The target is arsenate reductase from Fulvivirga.

Target sequence: MMVKDNEILFIYNPTSIKDREALAYANSLKHYKVKEYDVTKQVPTKRQLAELSEKLGVGIHSLVNHKSETYIEKYQHADLDRDDLLKAIVKSPSIIKTPIAEFKNTAEFVDSTYEFIKKDMKNK

Starting minibinder: MSREEEIREARRELRRLQREALRDFDRAMARLKEDYERALDGGGPTPEEEAELERQMEEIRRSVNRANREEDRILDRLRRLYA

Predicted complex (target, then binder):
């Protein structure tokens, strides 16, 4: 995923209230151009997921939201290795742990919308 | 109620919760954004206006947290039903 210096690629699931809250606040940021990536409409490739995990500094297993409905239904009892996890995410992108803010060289999970916004207000 | 019926009911409840919470969030967020823009048009938020905007943001956060807790309750029920 190509992200420029003044851009944030905001990777989210529109069925998640947390993700919608975070996206709304991200779109209020004045010094970044926010590009929306709806994981339910644009299926990430295995290469894209691997690059994202590298930017986040985590393994592929940390890209999975183990509380998601689809994970619970289909994968909670499976012992999936890295390649199988990549296949599962591509097949069921709703299991991706979202939201993720991706910058040119780094990425971070957005765990608290309030803290994300407070950081931006401070750094204006 | 059969297991399959309980799953269907829990899924319907989940979808309804998600839709309602999103509508409530969108309305509250639109109001917050309007108030913020009005303060900027007036020369920027005063300390009093900034405090009020922060209270509104915190209220939205608390409302979203409540919805997330309800969502978690339904998902936990689904986890048990799928076990």
């Amino acid at each position: 995923m190509m992200v420029k210096d003044n851009e944030i690629l905001f990777i989210y699931n529109p069925t998640s209230i947390k993700d919608r809250e975070a996206l709304a606040y991200a779109n209020s940021l004045k010094h970044y151009k926010v590009k929306e990536y709806d994981v339910t409409k644009q299926v990430p490739t295995k290469r894209q997921l691997a690059e994202l995990s590298e930017k986040l500094g985590v393994g592929i297993h940390s890209l999975v939201n183990h509380k998601s409905e689809t994970y619970i239904e289909k994968y909670q009892h499976a012992d999936l290795d890295r390649d199988d996890l990549l296949k599962a995410i591509v097949k069921s992108p709703s299991i991706i742990k979202t939201p993720i803010a991706e910058f040119k060289n780094t990425a971070e999970f957005v765990d608290s919308t309030y803290e994300f916004i407070k950081k931006d207000m401070k750094n204006k | 109620m059969s297991r399959e019926e309980e799953i269907r009911e829990a899924r319907r409840e989940l979808r309804r919760l998600q839709r309602e919470a999103l509508r409530d969030f969108d309305r509250a967020m639109a109001r917050l954004k309007e108030d913020y823009e009005r303060a900027l048009d007036g020369g920027g938020p005063t300390p009093e206006e900034e405090a009020e905007l922060e209270r509104q943001m915190e209220e939205i956060r608390r409302s979203v947290n409540r919805a997330n807790r309800e969502e978690d309750r339904i998902l936990d029920r689904l986890r048990r039903l799928y076990a």

All structures and binding changes described here came from computer prediction, not from the lab.

After V64N+N68S+R79S, the binder was predicted to hold the target about as tightly as its parent, the starting design, which was kept. Binder Asn64 still touched target Ile17 and now hydrogen-bonded to Glu21, while Ser68 gave up a marginal contact. Binder Ser79 stayed against target Ile72 and added a hydrogen bond to Gln76. The new bonds may have only repaid the cost of taking polar groups out of water.

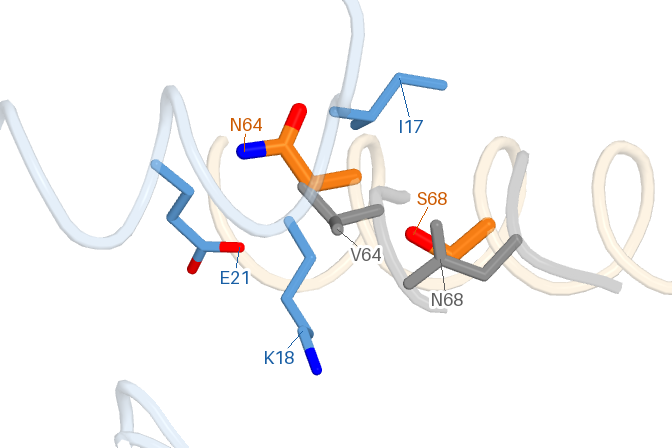
V64N and N68S near target Ile17, Lys18 and Glu21, with old side chains gray, new ones orange and target residues blue. Dashes in these pictures mark polar contacts in a single prediction; a bond that most other predictions lack is treated as absent in the text.

With L14V+F25Y+N68Q in place, predicted binding fell, and the parent stayed. Binder Leu14 had rested on target Glu69, and binder Phe25 on target Arg20 and Glu21. The variant could not be placed reliably on the target, so contacts could not explain the drop.

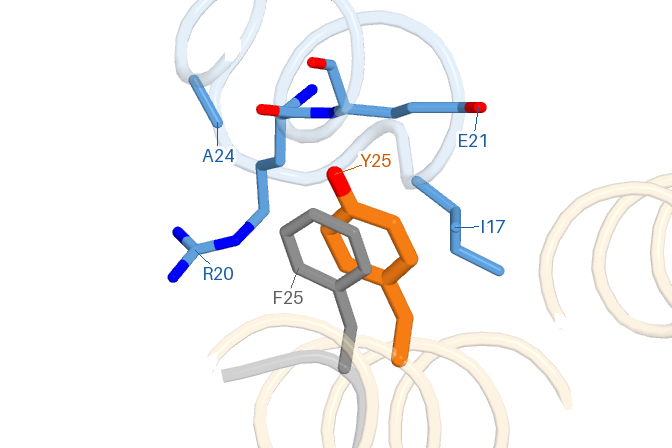
F25Y with target Ile17, Arg20, Glu21 and Ala24.

R15H+D72E+Y82E was modelled as affinity-reducing and was dropped. Again, no trustworthy complex emerged. In the parent, binder Arg15 formed a salt bridge with target Glu69, and binder Tyr82 lay against target Ile72 and Glu73. Removing a positive charge and adding a negative one plausibly suited this acidic patch poorly.

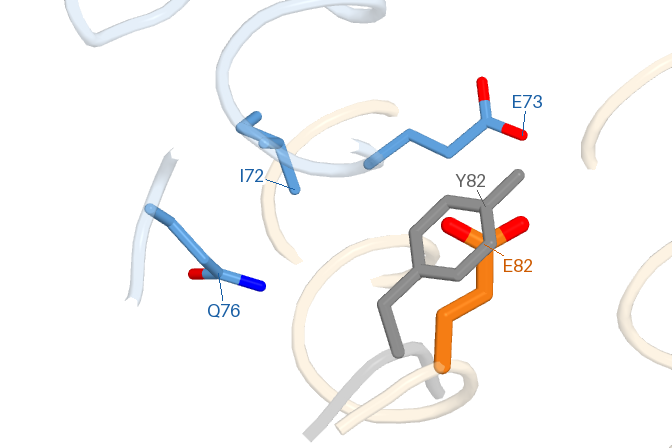
Y82E, overlaid on the parent's pose, with target Ile72, Glu73 and Gln76.

The F25L+L40M+R79A design looked like a far better binder in the prediction and became the parent. Leu25, on the binder's first helix, kept phenylalanine's contacts with target Arg20 and Glu21. Ala79, on the second, still met target Ile72, and binder Met40 made no lasting contact. Elsewhere, binder Met29 reached target Glu21 and binder Met57 reached target Tyr114. Smaller side chains may have let the helices settle closer, though no substitution was tested alone.

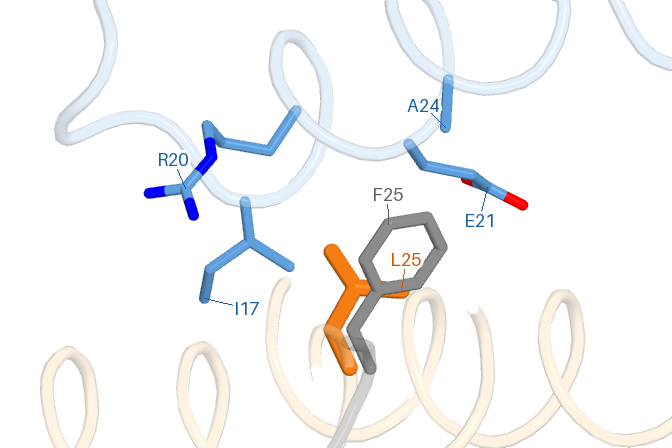
F25L with target Ile17, Arg20, Glu21 and Ala24.

After L14F+D26E, the modelled hold was looser than the parent's, and the design was set aside. Binder Phe14 only grazed target Glu69, as leucine had. Binder Asp26 had formed a salt bridge with target Arg20, which the longer Glu26 did not keep. Binder Met29 also left target Glu21, and new contacts with target Thr15 and Met121 apparently did not compensate.

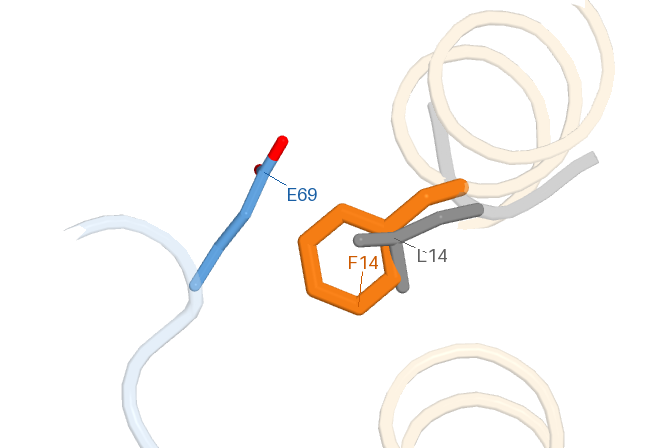
L14F beside target Glu69.

With M57R+R61H, predicted binding rose, giving a new parent. On the second helix, binder Arg57 kept methionine's contact with target Tyr25 and added a backbone hydrogen bond to it, but lost Tyr114 and Ile117. Binder His61 replaced a salt bridge to target Glu21 with a hydrogen bond and also leaned on target Tyr114, which gained a hydrogen bond from binder Glu54. Histidine's compact polar ring may suit a spot between an acid and an aromatic.

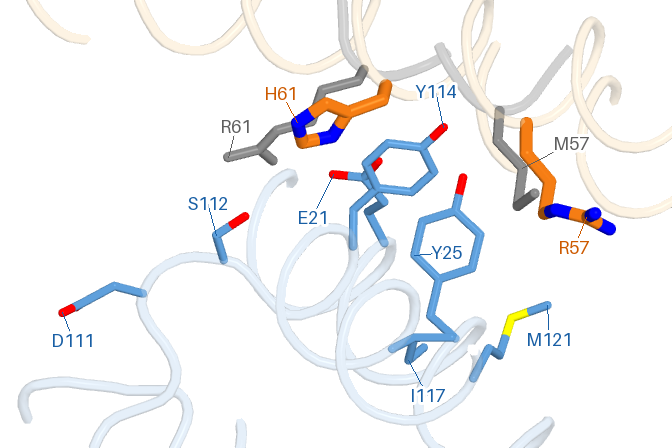
M57R and R61H with target Glu21, Tyr25, Tyr114, Ile117 and Met121.

R15L+Y82I came out as strongly affinity-reducing in the model and was rejected. Binder Leu15 could not make arginine's salt bridge to target Glu69. Binder Ile82 touched only target Glu73, losing tyrosine's contact with Ile72 and its backbone hydrogen bond to His77. Both substitutions thus loosened the hold on the same region.

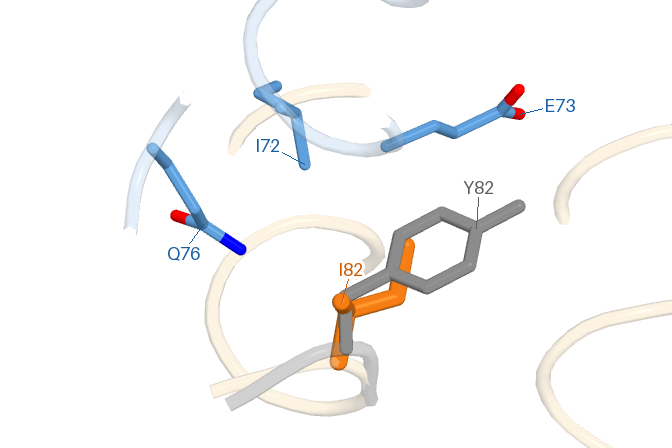
Y82I with target Ile72, Glu73 and Gln76.

The L22M+L25A+M29I design looked like a worse binder in the prediction and was not kept. Binder Met22 preserved leucine's contacts with target Thr15, Ile17 and Arg20. However, binder Ala25 no longer reached target Arg20 or Glu21, and binder Ile29 kept target Ala24 but lost Glu21 and Tyr25. The shorter side chains probably left the middle of the interface underfilled.

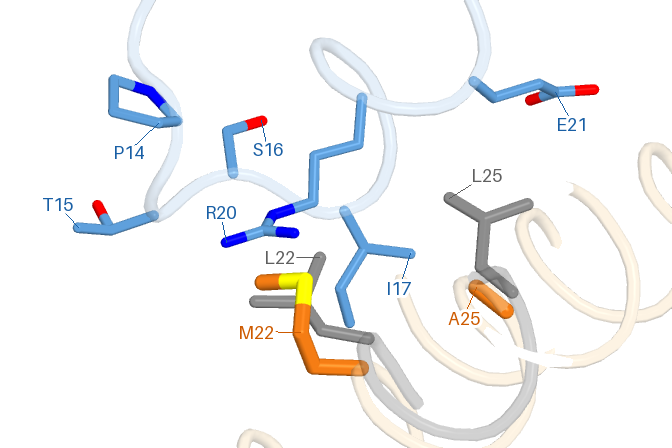
L22M and L25A with target Thr15, Ile17, Arg20 and Glu21.

After Q18R+E50L+R57L, the binder was predicted to hold on more tightly, and this design became the parent. Binder Arg18 lay against target Ile17, which glutamine had only brushed, and formed a salt bridge with Glu69 as binder Arg15 lost its own. Binder Leu57 extended arginine's contact with target Tyr25 to Tyr114, Ile117 and Lys118, a largely hydrophobic surface that should suit leucine. Binder Leu50 only skimmed target Met121, but binder Tyr36, Leu53 and Glu54 all closed around that methionine.

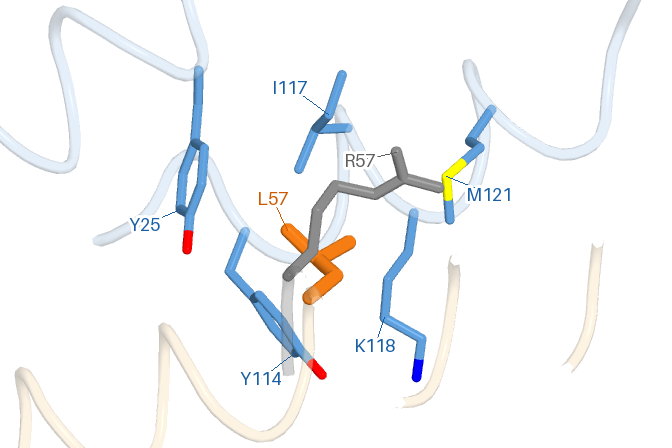
R57L with target Tyr25, Tyr114, Ile117, Lys118 and Met121.

With L22A+D41A+V64S, computed binding fell, so the parent remained. Binder Ala22 kept only target Arg20, losing Thr15 and Ile17. Binder Ser64 hydrogen-bonded to target Glu21 but gave up valine's contact with Ile17, and binder Ala41 stayed clear of the target. Binder Arg18 left Ile17 too, so uncovering this hydrophobic target residue was a plausible cost.

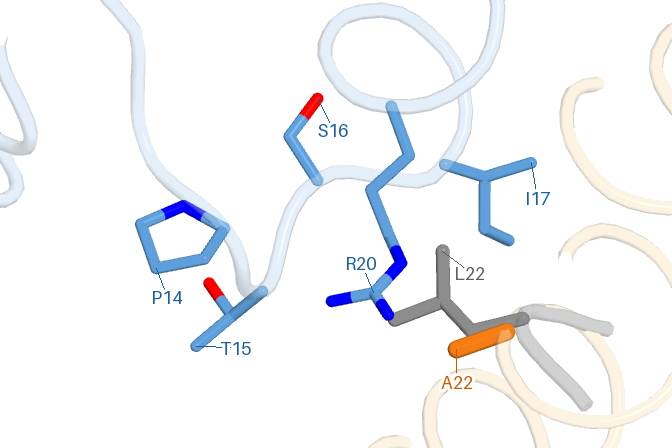
L22A with target Pro14, Thr15, Ser16, Ile17 and Arg20.

D26E+E58R+L75M was predicted to reduce affinity and was discarded. The substituted sites changed little: binder Glu26 kept the salt bridge to target Arg20 this time, Met75 still met target Glu69, and Arg58 remained peripheral. The losses lay elsewhere, as binder Leu14 and Arg18 let go of target Glu69 and binder Tyr82 lost its backbone bond to target His77. The contacts did not show why.

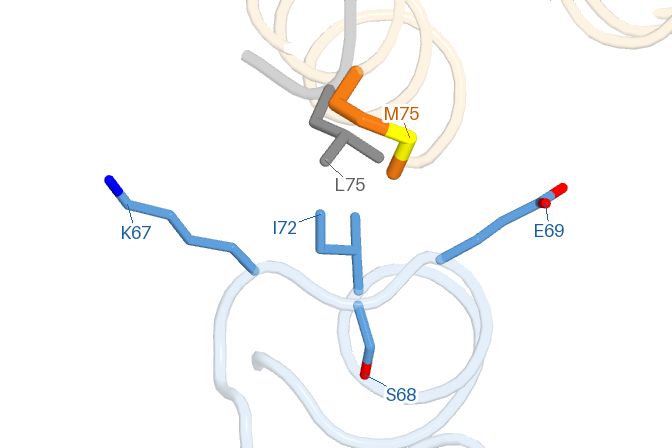
L75M with target Lys67, Ser68, Glu69 and Ile72.

The L25F+L57M+H61Q design looked like a far worse binder in the model and went no further. Binder Phe25 touched the same target residues as leucine, but binder Met57 retained only a glancing contact with target Tyr25. Binder Gln61 kept the hydrogen bond to target Glu21 and lost Tyr114. The hydrophobic patch around that tyrosine was largely vacated, which probably mattered.

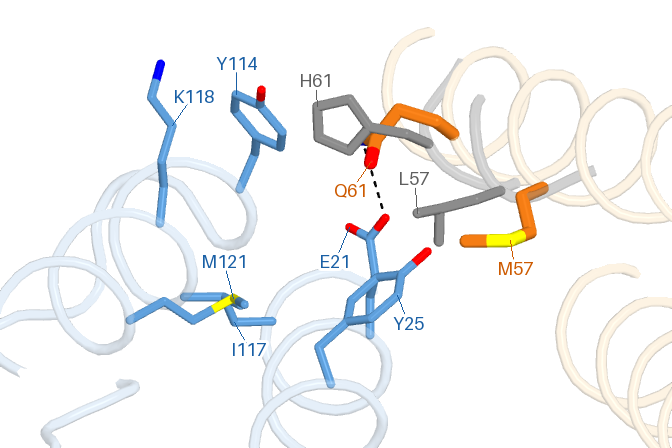
L57M and H61Q with target Glu21, Tyr25, Tyr114, Ile117, Lys118 and Met121.

After A21D+E54V+Y82L, the predicted hold was looser, and the parent was retained. Binder Asp21 hardly touched target Ile17, an unlikely partner for a charge. Binder Val54 lost glutamate's salt bridge to target Lys122 and its contact with Met121. Binder Leu82 made backbone hydrogen bonds to target Gln76 and His77 but no longer covered Ile72.

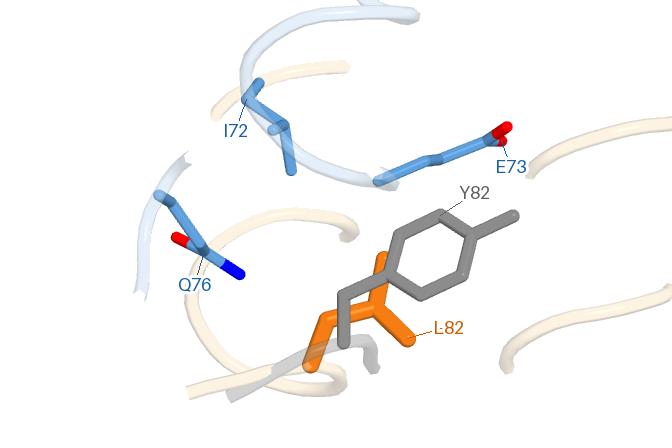
Y82L with target Ile72, Glu73 and Gln76.

With L14N+R18L+Y82S, predicted binding fell sharply, and the design was abandoned. Its placement was too uncertain to read contacts from. In the parent, binder Leu14 and Arg18 engaged target Glu69 and binder Tyr82 covered target Ile72 and Glu73, so the design may have removed too much support from one region.

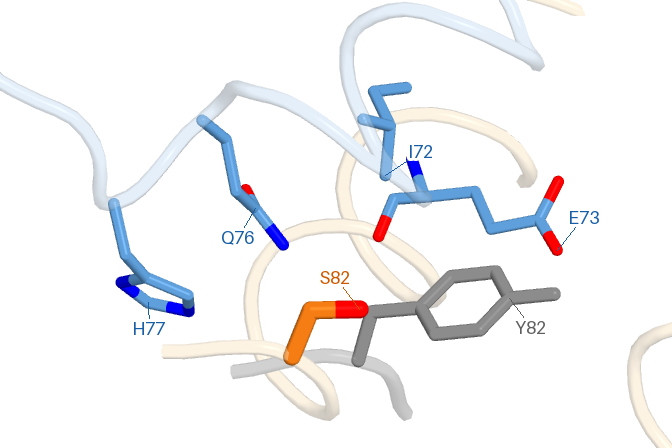
Y82S, overlaid on the parent's pose, with target Ile72, Glu73, Gln76 and His77.

S2T+R73E was affinity-neutral in the model, leaving the parent in place. Neither binder position had a stable target contact before or after, consistent with even a charge reversal being tolerated. A new hydrogen bond from binder Tyr36 to target Lys30 brought no evident benefit.

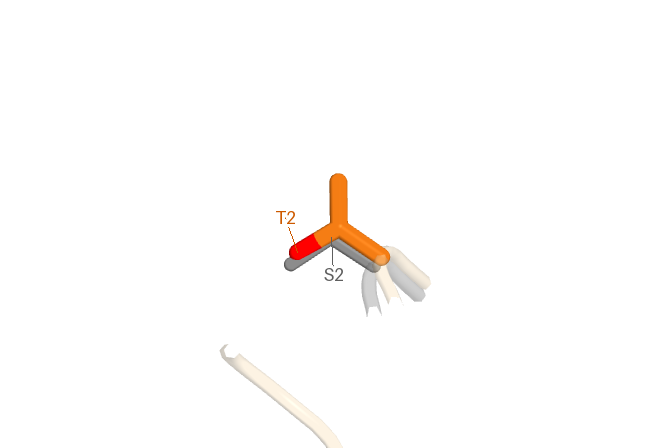
S2T, with no target residue close enough to be drawn.

The L22Q+L25F+L57F design looked like a much worse binder in the prediction and was dropped. Polar Gln22 on the binder only skimmed target Pro14 and Arg20, giving up Thr15 and Ile17. Binder Phe25 kept leucine's partners, while binder Phe57 touched only target Tyr25. Binder Tyr36 and Leu53 also left target Met121, suggesting that the bulkier rings may have propped the surfaces apart.

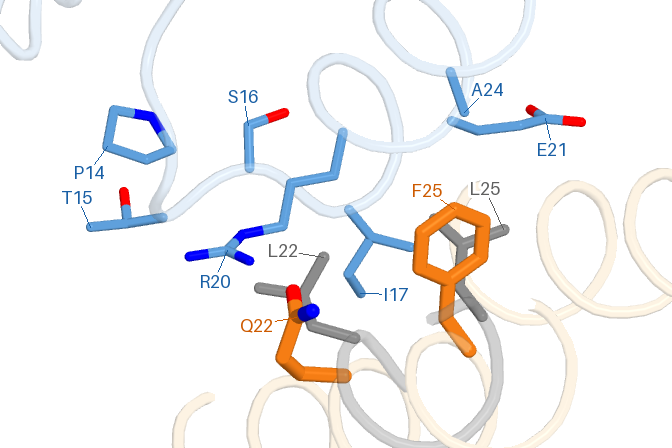
L22Q and L25F with target Pro14, Thr15, Ile17, Arg20 and Glu21.

After R11L+V64S, the binder was predicted to hold on more tightly, and it replaced the parent. Binder Leu11 stayed against target Glu69 but lost arginine's salt bridges to Glu69 and Glu73. Binder Ser64 kept target Glu21 and lost Ile17. These contacts did not explain the gain. V64S had also appeared in a weaker design, so its own effect remained unclear.

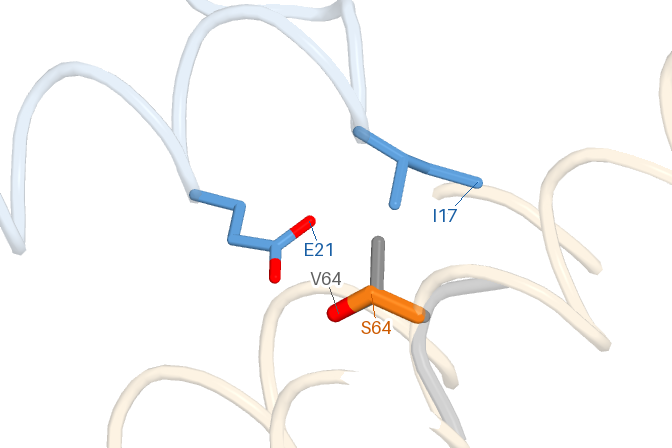
V64S with target Ile17 and Glu21.

With A21M+L22I+Y36R, computed binding fell steeply, and the parent stood. Binder Met21 and Ile22 kept their predecessors' partners, including target Ile17. Binder Arg36 stayed on target Met121 and added a salt bridge and a hydrogen bond to Asp120, although binder Glu54 lost Met121. The contacts offered little explanation, but crowding near target Ile17 was one possibility.

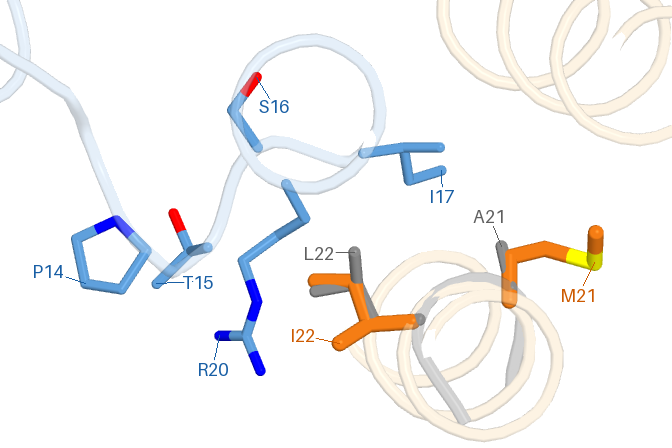
L22I and A21M with target Pro14, Thr15, Ser16, Ile17 and Arg20.

A21Y+L25E+H61Y was predicted to be strongly affinity-reducing and was rejected. No dependable complex was obtained. A large ring may not have fitted where binder Ala21 met target Ile17, and binder Glu25 would have placed a negative charge near target Glu21. The design also removed binder His61, that glutamate's hydrogen-bond partner.

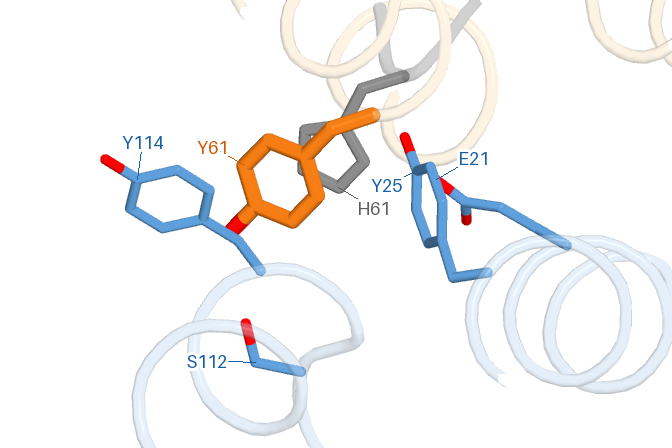
H61Y with target Glu21, Tyr25, Ser112 and Tyr114.

The best design overall came from the R11L+V64S step and carried R11L+Q18R+F25L+L40M+E50L+M57L+R61H+V64S+R79A relative to the start. It was predicted to bind far better than the starting design, with a confidently modelled interface.

Final sequence: MSREEEIREALRELRRLRREALRDLDRAMARLKEDYERAMDGGGPTPEELAELERQLEEIHRSSNRANREEDRILDRLARLYA

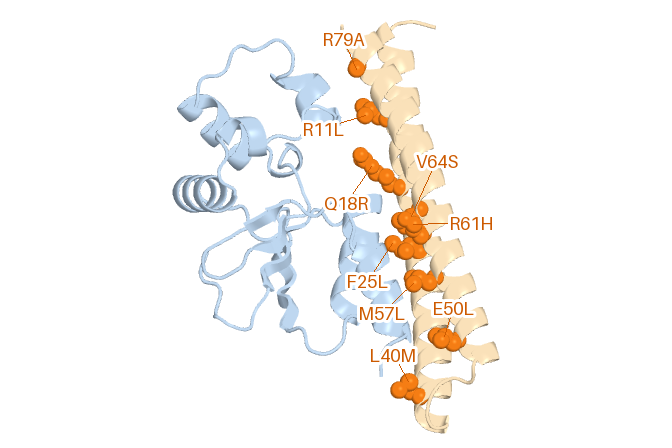
The final complex, with the target pale blue, the binder pale orange and side chains that differ from the start as orange spheres.

Since substitutions always came in groups, the lessons for individual positions are inferences. At the center, the predictions favor a small Ala21 and medium hydrophobic Leu22, Leu25 and Met29 on the binder, covering the target from Thr15 to Tyr25. Binder Asp26 pairs with target Arg20, and binder His61 links target Glu21 and Tyr114. On one flank, they favor binder Leu57 against target Tyr25, Tyr114, Ile117 and Lys118, with binder Tyr36, Leu53 and Glu54 around target Met121. On the other, they favor an arginine within reach of target Glu69, supplied by binder Arg18, with Leu14 nearby and aromatic Tyr82 over target Ile72 and Glu73.

The predictions argue against designs that enlarge binder Ala21, replace Leu22 or Tyr82, shrink Leu25 or return it to phenylalanine, or bring acids toward the target's glutamates. They also give little reason to collect polar bonds for their own sake: well-fitted hydrophobic contact across the target surface was the better guide to predicted binding.